User: Which surface does this antibody Fv cover on its target, a putative membrane protein from Microvirga?

Target, possibly one domain of the protein: MTDRSLRLGRISLAACLALLAASAQALGQSHPMTLRMACAQARALVATQGAIVLSTSPFTYDRYVGAYGYCALGEIATPAWVPTADVAECPVGYRCLGRNVPSRN

Starting Fv: VH: EVQLVQSGAEVKKPGASVKVSCKASGYTFTDYEMHWVRQAPGQGLEWIGYIFPYNGTTTYRRKFQGRVTMTADTSTSTVYMELSSLRSEDTAVYYCARLLRFKGLDPDDYWGQGTLVTVSS VL: DVQVTQSPSSLSASVGDRVTITCRSSQSLRYSLGFYLLSWYLHKPGKAPQLLIYEGSNRASGVPDRFSGSGSGTDFTLTISSLQPEDFATYYCQQYYTPPITFGQGTKVEIK

Computed backbone of the complex, before any changes:
Amino acid sequence: MTDRSLRLGRISLAACLALLAASAQALGQSHPMTLRMACAQARALVATQGAIVLSTSPFTYDRYVGAYGYCALGEIATPAWVPTADVAECPVGYRCLGRNVPSRN
Amino acid sequence: EVQLVQSGAEVKKPGASVKVSCKASGYTFTDYEMHWVRQAPGQGLEWIGYIFPYNGTTTYRRKFQGRVTMTADTSTSTVYMELSSLRSEDTAVYYCARLLRFKGLDPDDYWGQGTLVTVSS
Amino acid sequence: DVQVTQSPSSLSASVGDRVTITCRSSQSLRYSLGFYLLSWYLHKPGKAPQLLIYEGSNRASGVPDRFSGSGSGTDFTLTISSLQPEDFATYYCQQYYTPPITFGQGTKVEIK
Repeated sequence: MTDRSLRLGRISLAACLALLAASAQALGQSHPMTLRMACAQARALVATQGAIVLSTSPFTYDRYVGAYGYCALGEIATPAWVPTADVAECPVGYRCLGRNVPSRN
Repeated sequence: EVQLVQSGAEVKKPGASVKVSCKASGYTFTDYEMHWVRQAPGQGLEWIGYIFPYNGTTTYRRKFQGRVTMTADTSTSTVYMELSSLRSEDTAVYYCARLLRFKGLDPDDYWGQGTLVTVSS
Repeated sequence: DVQVTQSPSSLSASVGDRVTITCRSSQSLRYSLGFYLLSWYLHKPGKAPQLLIYEGSNRASGVPDRFSGSGSGTDFTLTISSLQPEDFATYYCQQYYTPPITFGQGTKVEIK
């Protein structure tokens, strides 16, 4: 490989890894990640925040609420769980689902 | 300590309205729904509906739609339930309650002392 | 709407007896594995209802060990392992899976 090819290859690989890392960090940092919490922590977080968006994987997230009244008119509070570090189905509260919105749990 | 203190007993004629108050203390009033449950003599517990003081959202059991109105006053931490077009069947003890919805760090129920509403001609 | 139906409507028992009350829901109350959105209440005349069991099997604060809840899906049981004088009351199951919140018809536990 020429010296230019190695430099371009390293720049491209480093740039790709940086973009992938930034994307993962942005997704994880903009929403608390349930897989990095104990179930007790996730439950307490929803209870204390009332309504909060949680990431349930690097690529999936949803809004969870601790009371029926956080759902808009025409939405139905539907019991919801999330995977956590210690519990596969941690009961955290509810999702607010409309008539045509599929459940993510 | 969480407390729910309700207004006193009421005697009403058929066709009248009643407004029961429930004053809350010992917690952040806007963080929790306030539910109303009644029990007529010789009958079981019957859920009427809730109000969420955070945003004023209400949900009523279908049989009470059009007759019940719930309001909240955040400045006094007080919920009101008004029931109109009263019938003898509405004679009951009315409870306000902060019902356990989602277990948090302190997952307890809290109930008011009850308000007897008597509807008689 | 989700309906819950209790059985029996009443029973007579003596102090020390084991008492079992059942509650059946018209749909699954499953929140997650091992957690169900069904509560049990004790109610005495002149007093507010008292929460005994929540999430199907968890005892509320201050509730004695003799009270236990069990069951899954649509079928739930409240058990009082050794009935005490203060336990003569009416018992209600309550679903809180979704509004409207609904109670069973009640089970009156009377002294024999």

Reply: It covers a helical stretch around target Y68, G69 and Y70, strand residues P79 to W81 and P91 to G93, and the charged R43 and E89. All structures and outcomes here are computed, with no binding measurement behind them. HC and LC mark the binder's heavy and light chains, numbered sequentially along each chain. Each candidate is built on the reference, the best design so far, and takes its place only by ranking higher.

User: LC S32 lies against target W81 and E89, and LC P99 against target Y68. What does LC S32R/P99A do?

Reply: It ranks far lower than the start. No reliable binding arrangement emerges, so the new contacts are unknown, and neither replacement can be blamed alone.

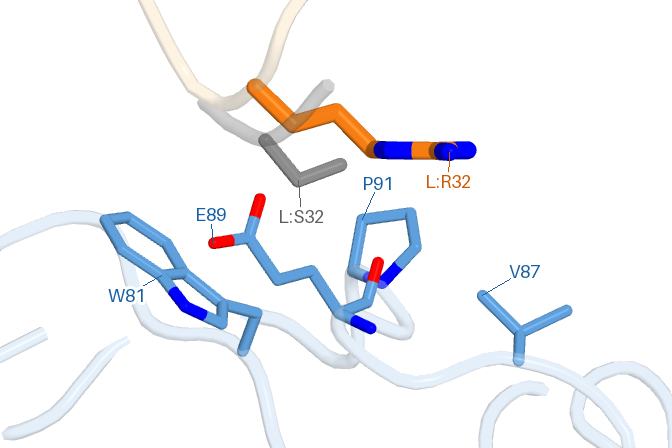
LC S32R, with the old side chain gray, the new one orange, and target W81, V87, E89 and P91 blue. Throughout, dashed lines are the polar contacts of just the one model drawn; the text goes by what most predictions agree on, which may be fewer bonds.

User: HC Y50 rests on target Y68. How about HC Y50N?

Reply: The predicted effect is negative, and the complex is uncertain. Small, polar asparagine probably cannot supply the broad surface of a ring.

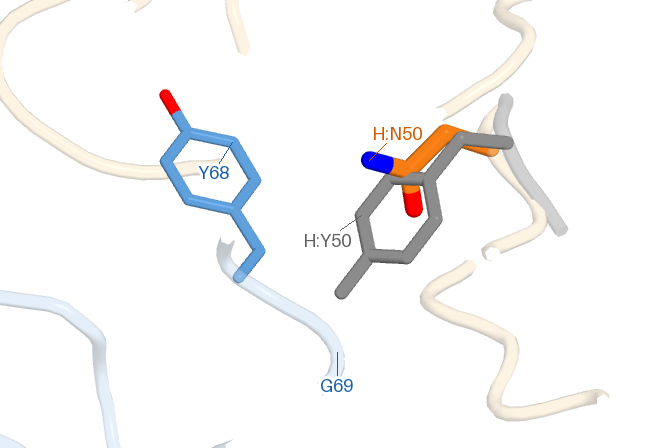
HC Y50N beside target Y68 and G69.

User: And LC P99Y, at the proline touching target Y68?

Reply: It underperforms badly in silico, with no dependable placement. Tyrosine may crowd the site, or the loop may need proline's rigidity, which would also fit the candidate with alanine here.

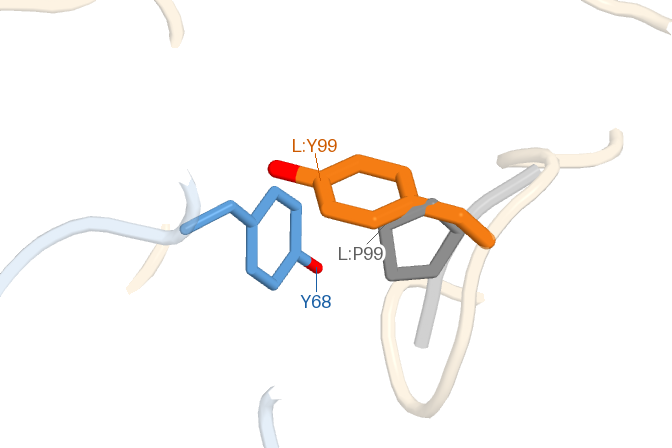
LC P99Y laid onto the reference pose, near target Y68.

User: HC F52 covers target G69 and Y70. What happens with HC F52M?

Reply: This candidate is far inferior by the score. Its geometry is unresolved, but a flat ring plausibly fits over glycine's exposed backbone better than flexible methionine does.

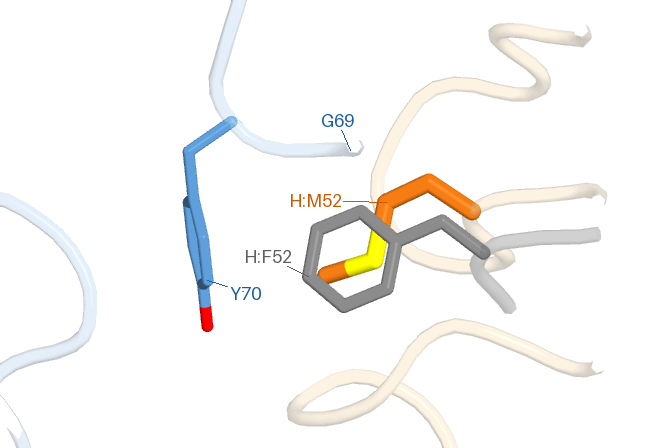
HC F52M with target G69 and Y70.

User: HC Y50K/Y54F changes the tyrosines touching target Y68 and Y70, respectively. How does it fare?

Reply: It ranks far lower, so the start remains the reference. No trustworthy structure results. Losing the HC Y50 ring is a reasonable suspect, given the asparagine result, though the replacements are not separated.

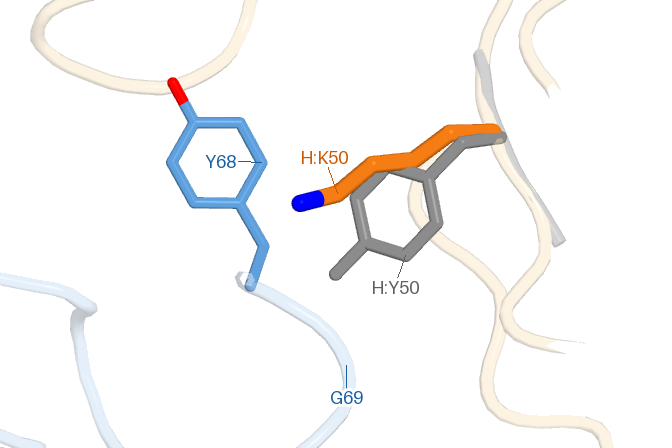
HC Y50K overlaid on the reference pose, with target Y68 and G69.

User: LC Y31 meets target P79, A80 and P91 and hydrogen-bonds to the backbone of V92 and G93. What about LC Y31W?

Reply: The predicted effect is positive, and this becomes the reference. Tryptophan spreads across target P79, A80, P91, V92 and G93, bonding to the backbone of A80 and G93. Elsewhere, HC L105 reaches target A47. The larger ring may cover this mostly nonpolar patch more fully while still offering a hydrogen-bond donor.

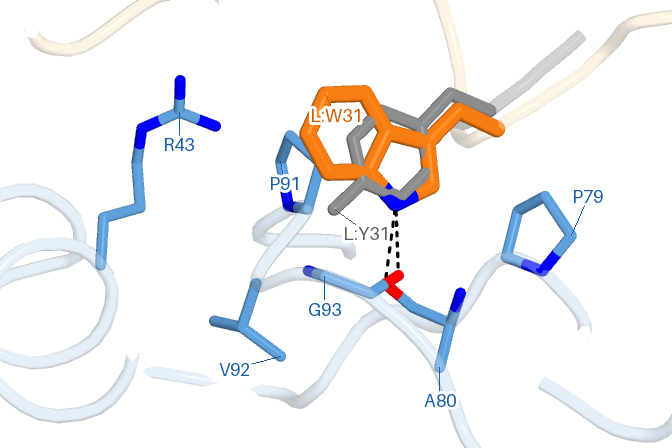
LC Y31W among target R43, P79, A80, P91, V92 and G93.

User: HC T57 touches target G69, while HC L100 has no lasting target contact. What comes of HC T57K/L100V?

Reply: It outperforms the reference in silico, and both replacements carry forward. Lysine keeps the contact with target G69 and hydrogen-bonds to the C71 backbone, while HC Y50 also settles against G69. Valine, like leucine, makes no regular contact. Lysine's reach may help, but an indirect effect of valine on its loop cannot be excluded.

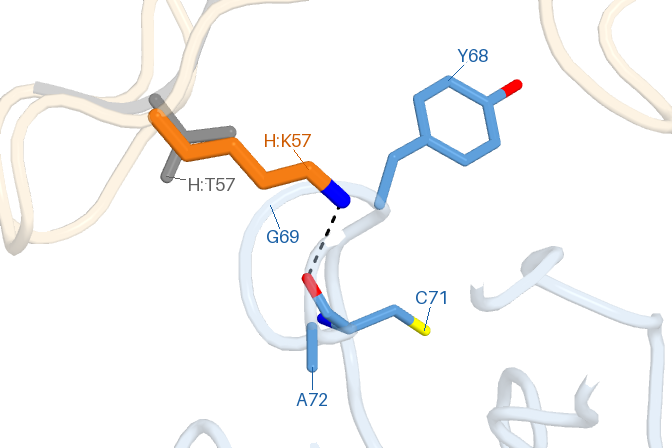
HC T57K near target Y68, G69, C71 and A72.

User: HC Y54 leans on target Y70, and HC R101 has no consistent partner on the target. What does HC Y54K/R101I give?

Reply: It ranks higher and becomes the reference. Lysine hydrogen-bonds to target Y70. Isoleucine nestles against target A67 and Y68, and its backbone bonds to Y94. HC Y50 gains a bond to the target Y68 backbone, and HC F102 reaches target R43 and V46. A branched nonpolar side chain may seat the loop better than arginine, although the credit belongs to the pair.

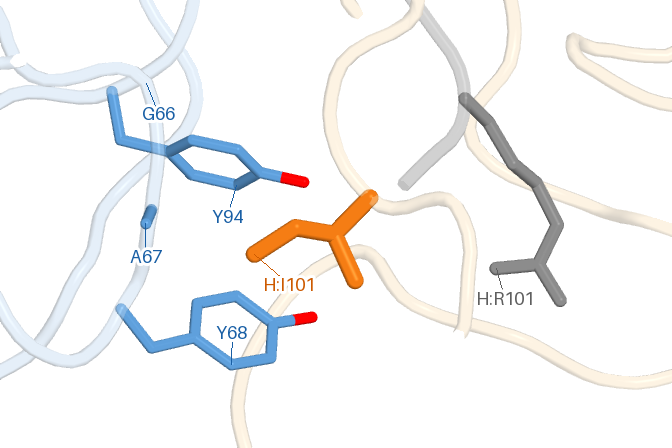
HC R101I with target G66, A67, Y68 and Y94, the old binder laid onto the new pose.

User: LC W31 spans target P79, A80 and P91 to G93. What if LC W31Y restores tyrosine?

Reply: The ranking is essentially unchanged, so tryptophan stays. Tyrosine touches target P79, P91 and G93 and keeps the G93 backbone bond. Hydrogen bonds from HC Y50, HC K54 and LC S32 disappear, while the HC K103 backbone gains one to target R43. Tryptophan's earlier advantage seems to depend on the surrounding sequence.

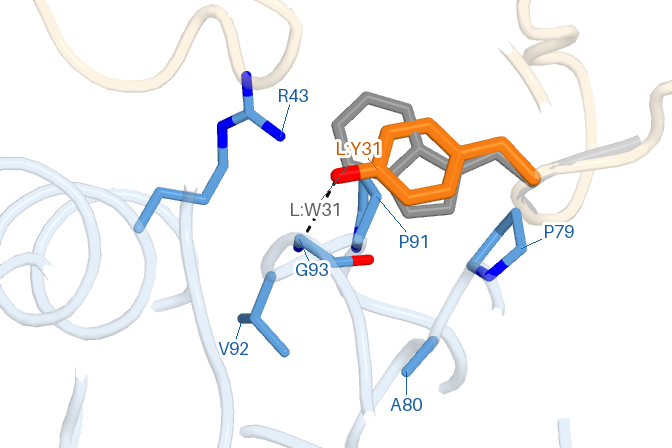
LC W31Y among target R43, P79, A80, P91, V92 and G93.

User: HC Y50 now contacts target Y68 and G69, and LC Y97 touches target P79. How does HC Y50W with LC Y97M compare?

Reply: It is inferior by the score. Both new side chains keep those neighbours, but the bond to the target Y68 backbone goes. HC K57 no longer rests against target G69 and C71, nor LC W31 against V92. Tryptophan's bulk might shift the fit, though methionine could also contribute.

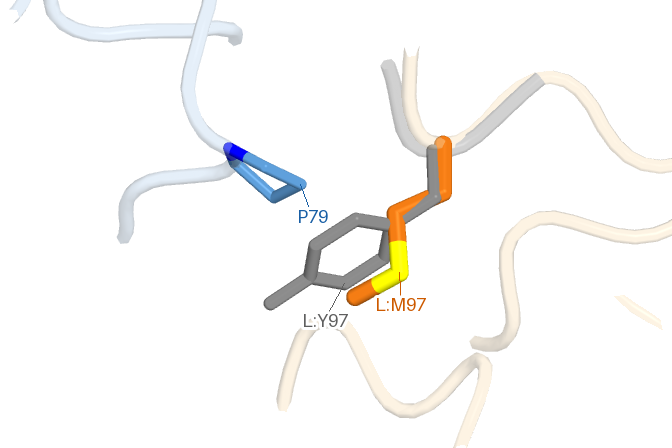
LC Y97M beside target P79.

User: HC Y50 bonds to the target Y68 backbone, and HC K54 to target Y70. What about HC Y50A/K54G?

Reply: The predicted effect is strongly negative. Neither new residue stays in touch with the target. HC K57 also loses its packing against target C71, and HC I101 and LC L37 lose links to Y94. Such small residues probably leave the helical stretch poorly supported.

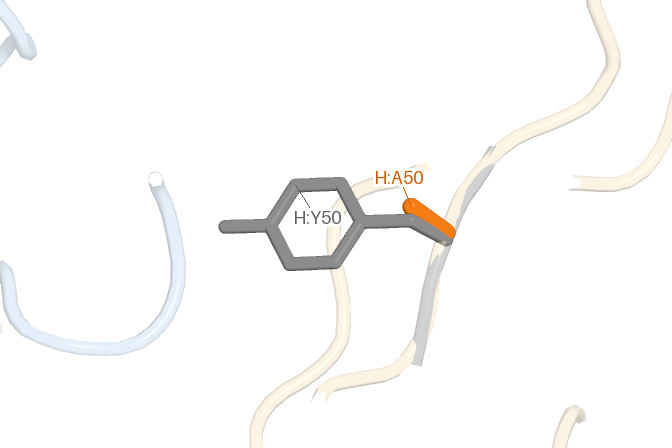
HC Y50A, the old binder laid onto the new pose, with no target residue close enough to draw.

User: HC F52 lies over target G69 and Y70, and LC I101 against Y68. What follows from HC F52R with LC I101V?

Reply: The candidate ranks far lower and cannot be placed reliably. Arginine, like methionine earlier, removes a ring that may matter, but valine's share is unknown.

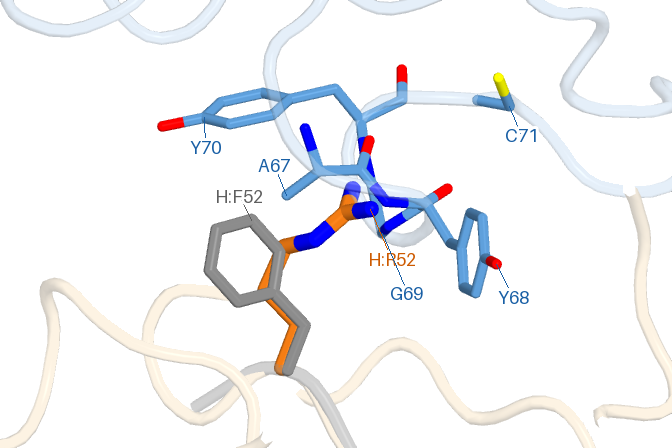
HC F52R laid onto the reference pose, with target A67 through C71.

User: LC W31 covers the patch around target P91, and LC L37 contacts target P79 and Y94. And LC W31Y/L37F?

Reply: It underperforms by a wide margin in silico. Phenylalanine keeps leucine's partners, but tyrosine holds only target P91 and G93. LC S32 leaves target W81, and the bonds from LC L33 to target E89 and HC K54 to Y70 vanish. Since LC W31Y alone is neutral, phenylalanine or the combination is the likely cause, perhaps through crowding.

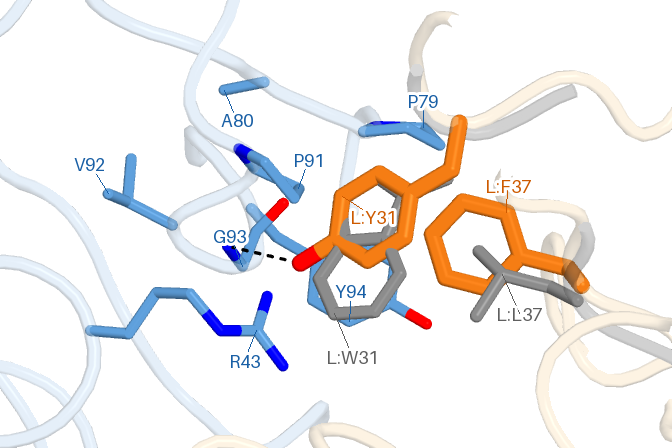
LC W31Y/L37F with target R43, P79, A80 and P91 through Y94.

User: HC E33 sits against target A67 and Y68 and bonds to the backbone of Y68 and G69. What does HC E33R do?

Reply: It is far inferior by the score, with no credible bound structure. Glutamate probably accepts hydrogen bonds from backbone amides, a role that the longer, positive arginine cannot fill.

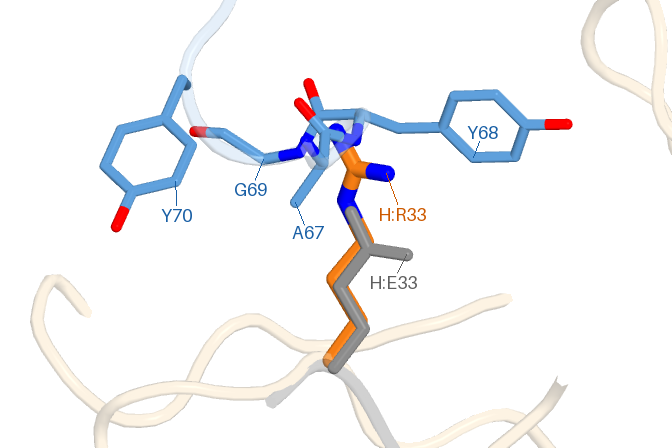
HC E33R overlaid on the reference pose, with target A67 through Y70.

User: How about HC E33S with LC W31F, changing that glutamate and the tryptophan bonded to target A80 and G93?

Reply: It ranks far lower, and its contacts cannot be assigned. Serine may be too short to reach the target backbone, and phenylalanine's ring lacks a donor. Either could matter.

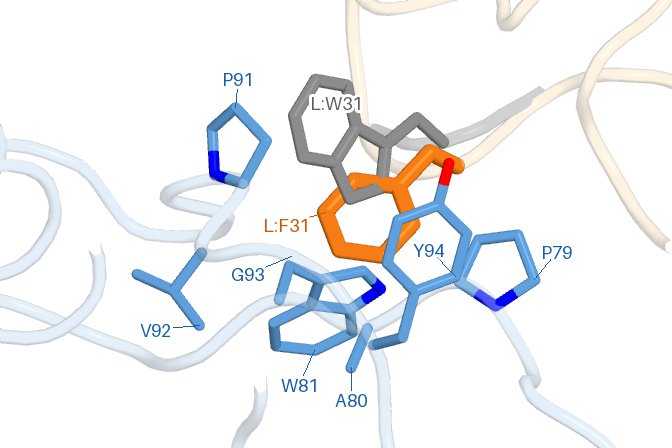
LC W31F laid onto the reference pose, with target P79 through W81 and P91 through Y94.

User: HC F52 touches target G69 and Y70, and HC K57 touches G69 and C71. What happens with HC F52Y/K57W?

Reply: The predicted effect is negative. Tyrosine keeps the ring contacts and adds a bond to target Y70, while tryptophan lies along C71, A72 and L73 without lysine's backbone bond. HC E33 gains packing against target G69, but HC Y50, K54 and N55 lose hydrogen bonds. The added surface apparently fails to repay the disturbed polar network.

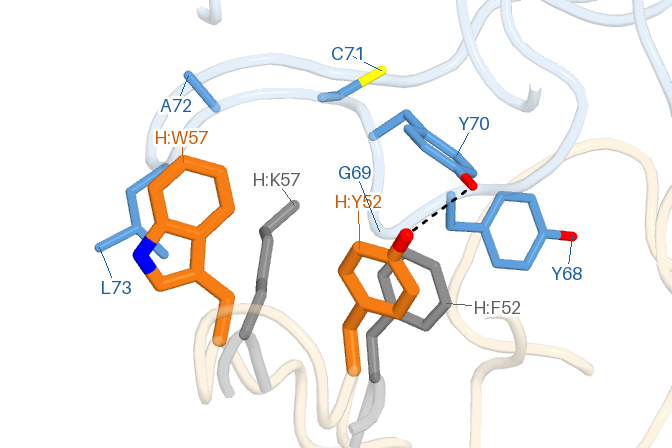
HC F52Y/K57W with target Y68 through L73.

User: LC Y97 rests against target P79. What about LC Y97F?

Reply: It ranks about level, and the reference stands. Phenylalanine still meets target P79, suggesting that the hydroxyl adds little. HC Y50 loses its bond to the target backbone without evident cost.

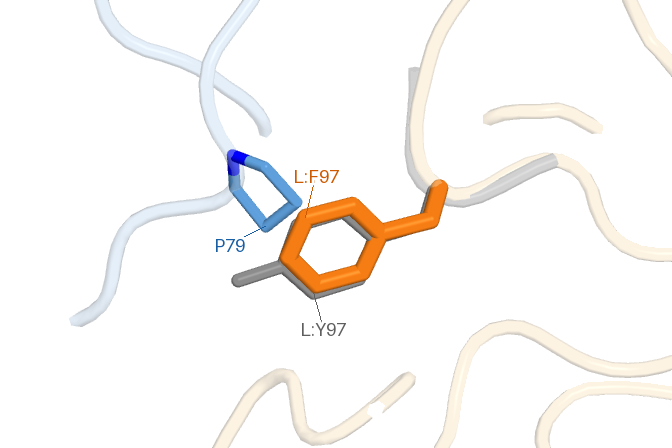
LC Y97F beside target P79.

User: And HC Y50F, where tyrosine touches target Y68 and G69 and bonds to the Y68 backbone?

Reply: The predicted effect is neutral, so tyrosine stays. Phenylalanine keeps both neighbours without the hydrogen bond. Taken with the other replacements here, this suggests that a ring of this size matters more than its hydroxyl.

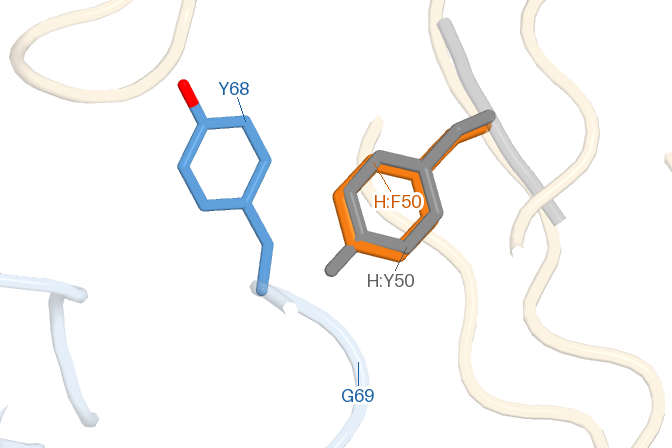
HC Y50F beside target Y68 and G69.

User: Which design is best overall?

Reply: The one carrying HC Y54K/T57K/L100V/R101I and LC Y31W. It ranks far higher than the start, and its interface is predicted with confidence.

Its sequence: VH: EVQLVQSGAEVKKPGASVKVSCKASGYTFTDYEMHWVRQAPGQGLEWIGYIFPKNGKTTYRRKFQGRVTMTADTSTSTVYMELSSLRSEDTAVYYCARLVIFKGLDPDDYWGQGTLVTVSS VL: DVQVTQSPSSLSASVGDRVTITCRSSQSLRWSLGFYLLSWYLHKPGKAPQLLIYEGSNRASGVPDRFSGSGSGTDFTLTISSLQPEDFATYYCQQYYTPPITFGQGTKVEIK

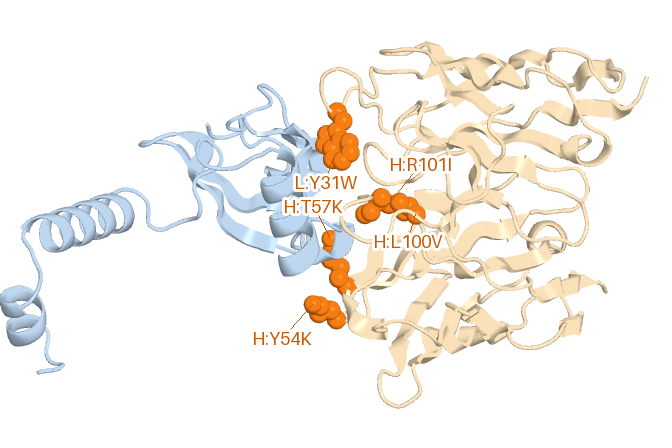
The whole final complex, with the target pale blue, the binder pale orange, and side chains that differ from the start as orange spheres.

User: What does this target want from a binder?

Reply: Around target Y68 to Y70, the predictions favor glutamate at HC 33 to bond with the backbone, tyrosine or phenylalanine at HC 50, phenylalanine at HC 52 and proline at LC 99. They also favor hydrogen-bonding lysines at HC 54 and 57, with valine at HC 100 and nonpolar isoleucine at HC 101, though that evidence comes from paired replacements.

On the strands, they favor a ring with a hydrogen-bond donor at LC 31, where tryptophan and tyrosine end up about equal, alongside leucine at LC 37 and tyrosine or phenylalanine at LC 97. The modelled interface also includes HC F102 spanning helix and strand, and salt bridges from LC R30 to target E89 and LC E55 to target R43, none of them probed by a replacement.

The predictions argue against reversing the charge at HC 33, removing the rings at HC 50 or 52, and giving up the LC 99 proline. Added bulk at HC 50, HC 57 or LC 37 also appears in lower-ranked pairs, so a larger side chain is worth judging by whether its neighbours keep their contacts.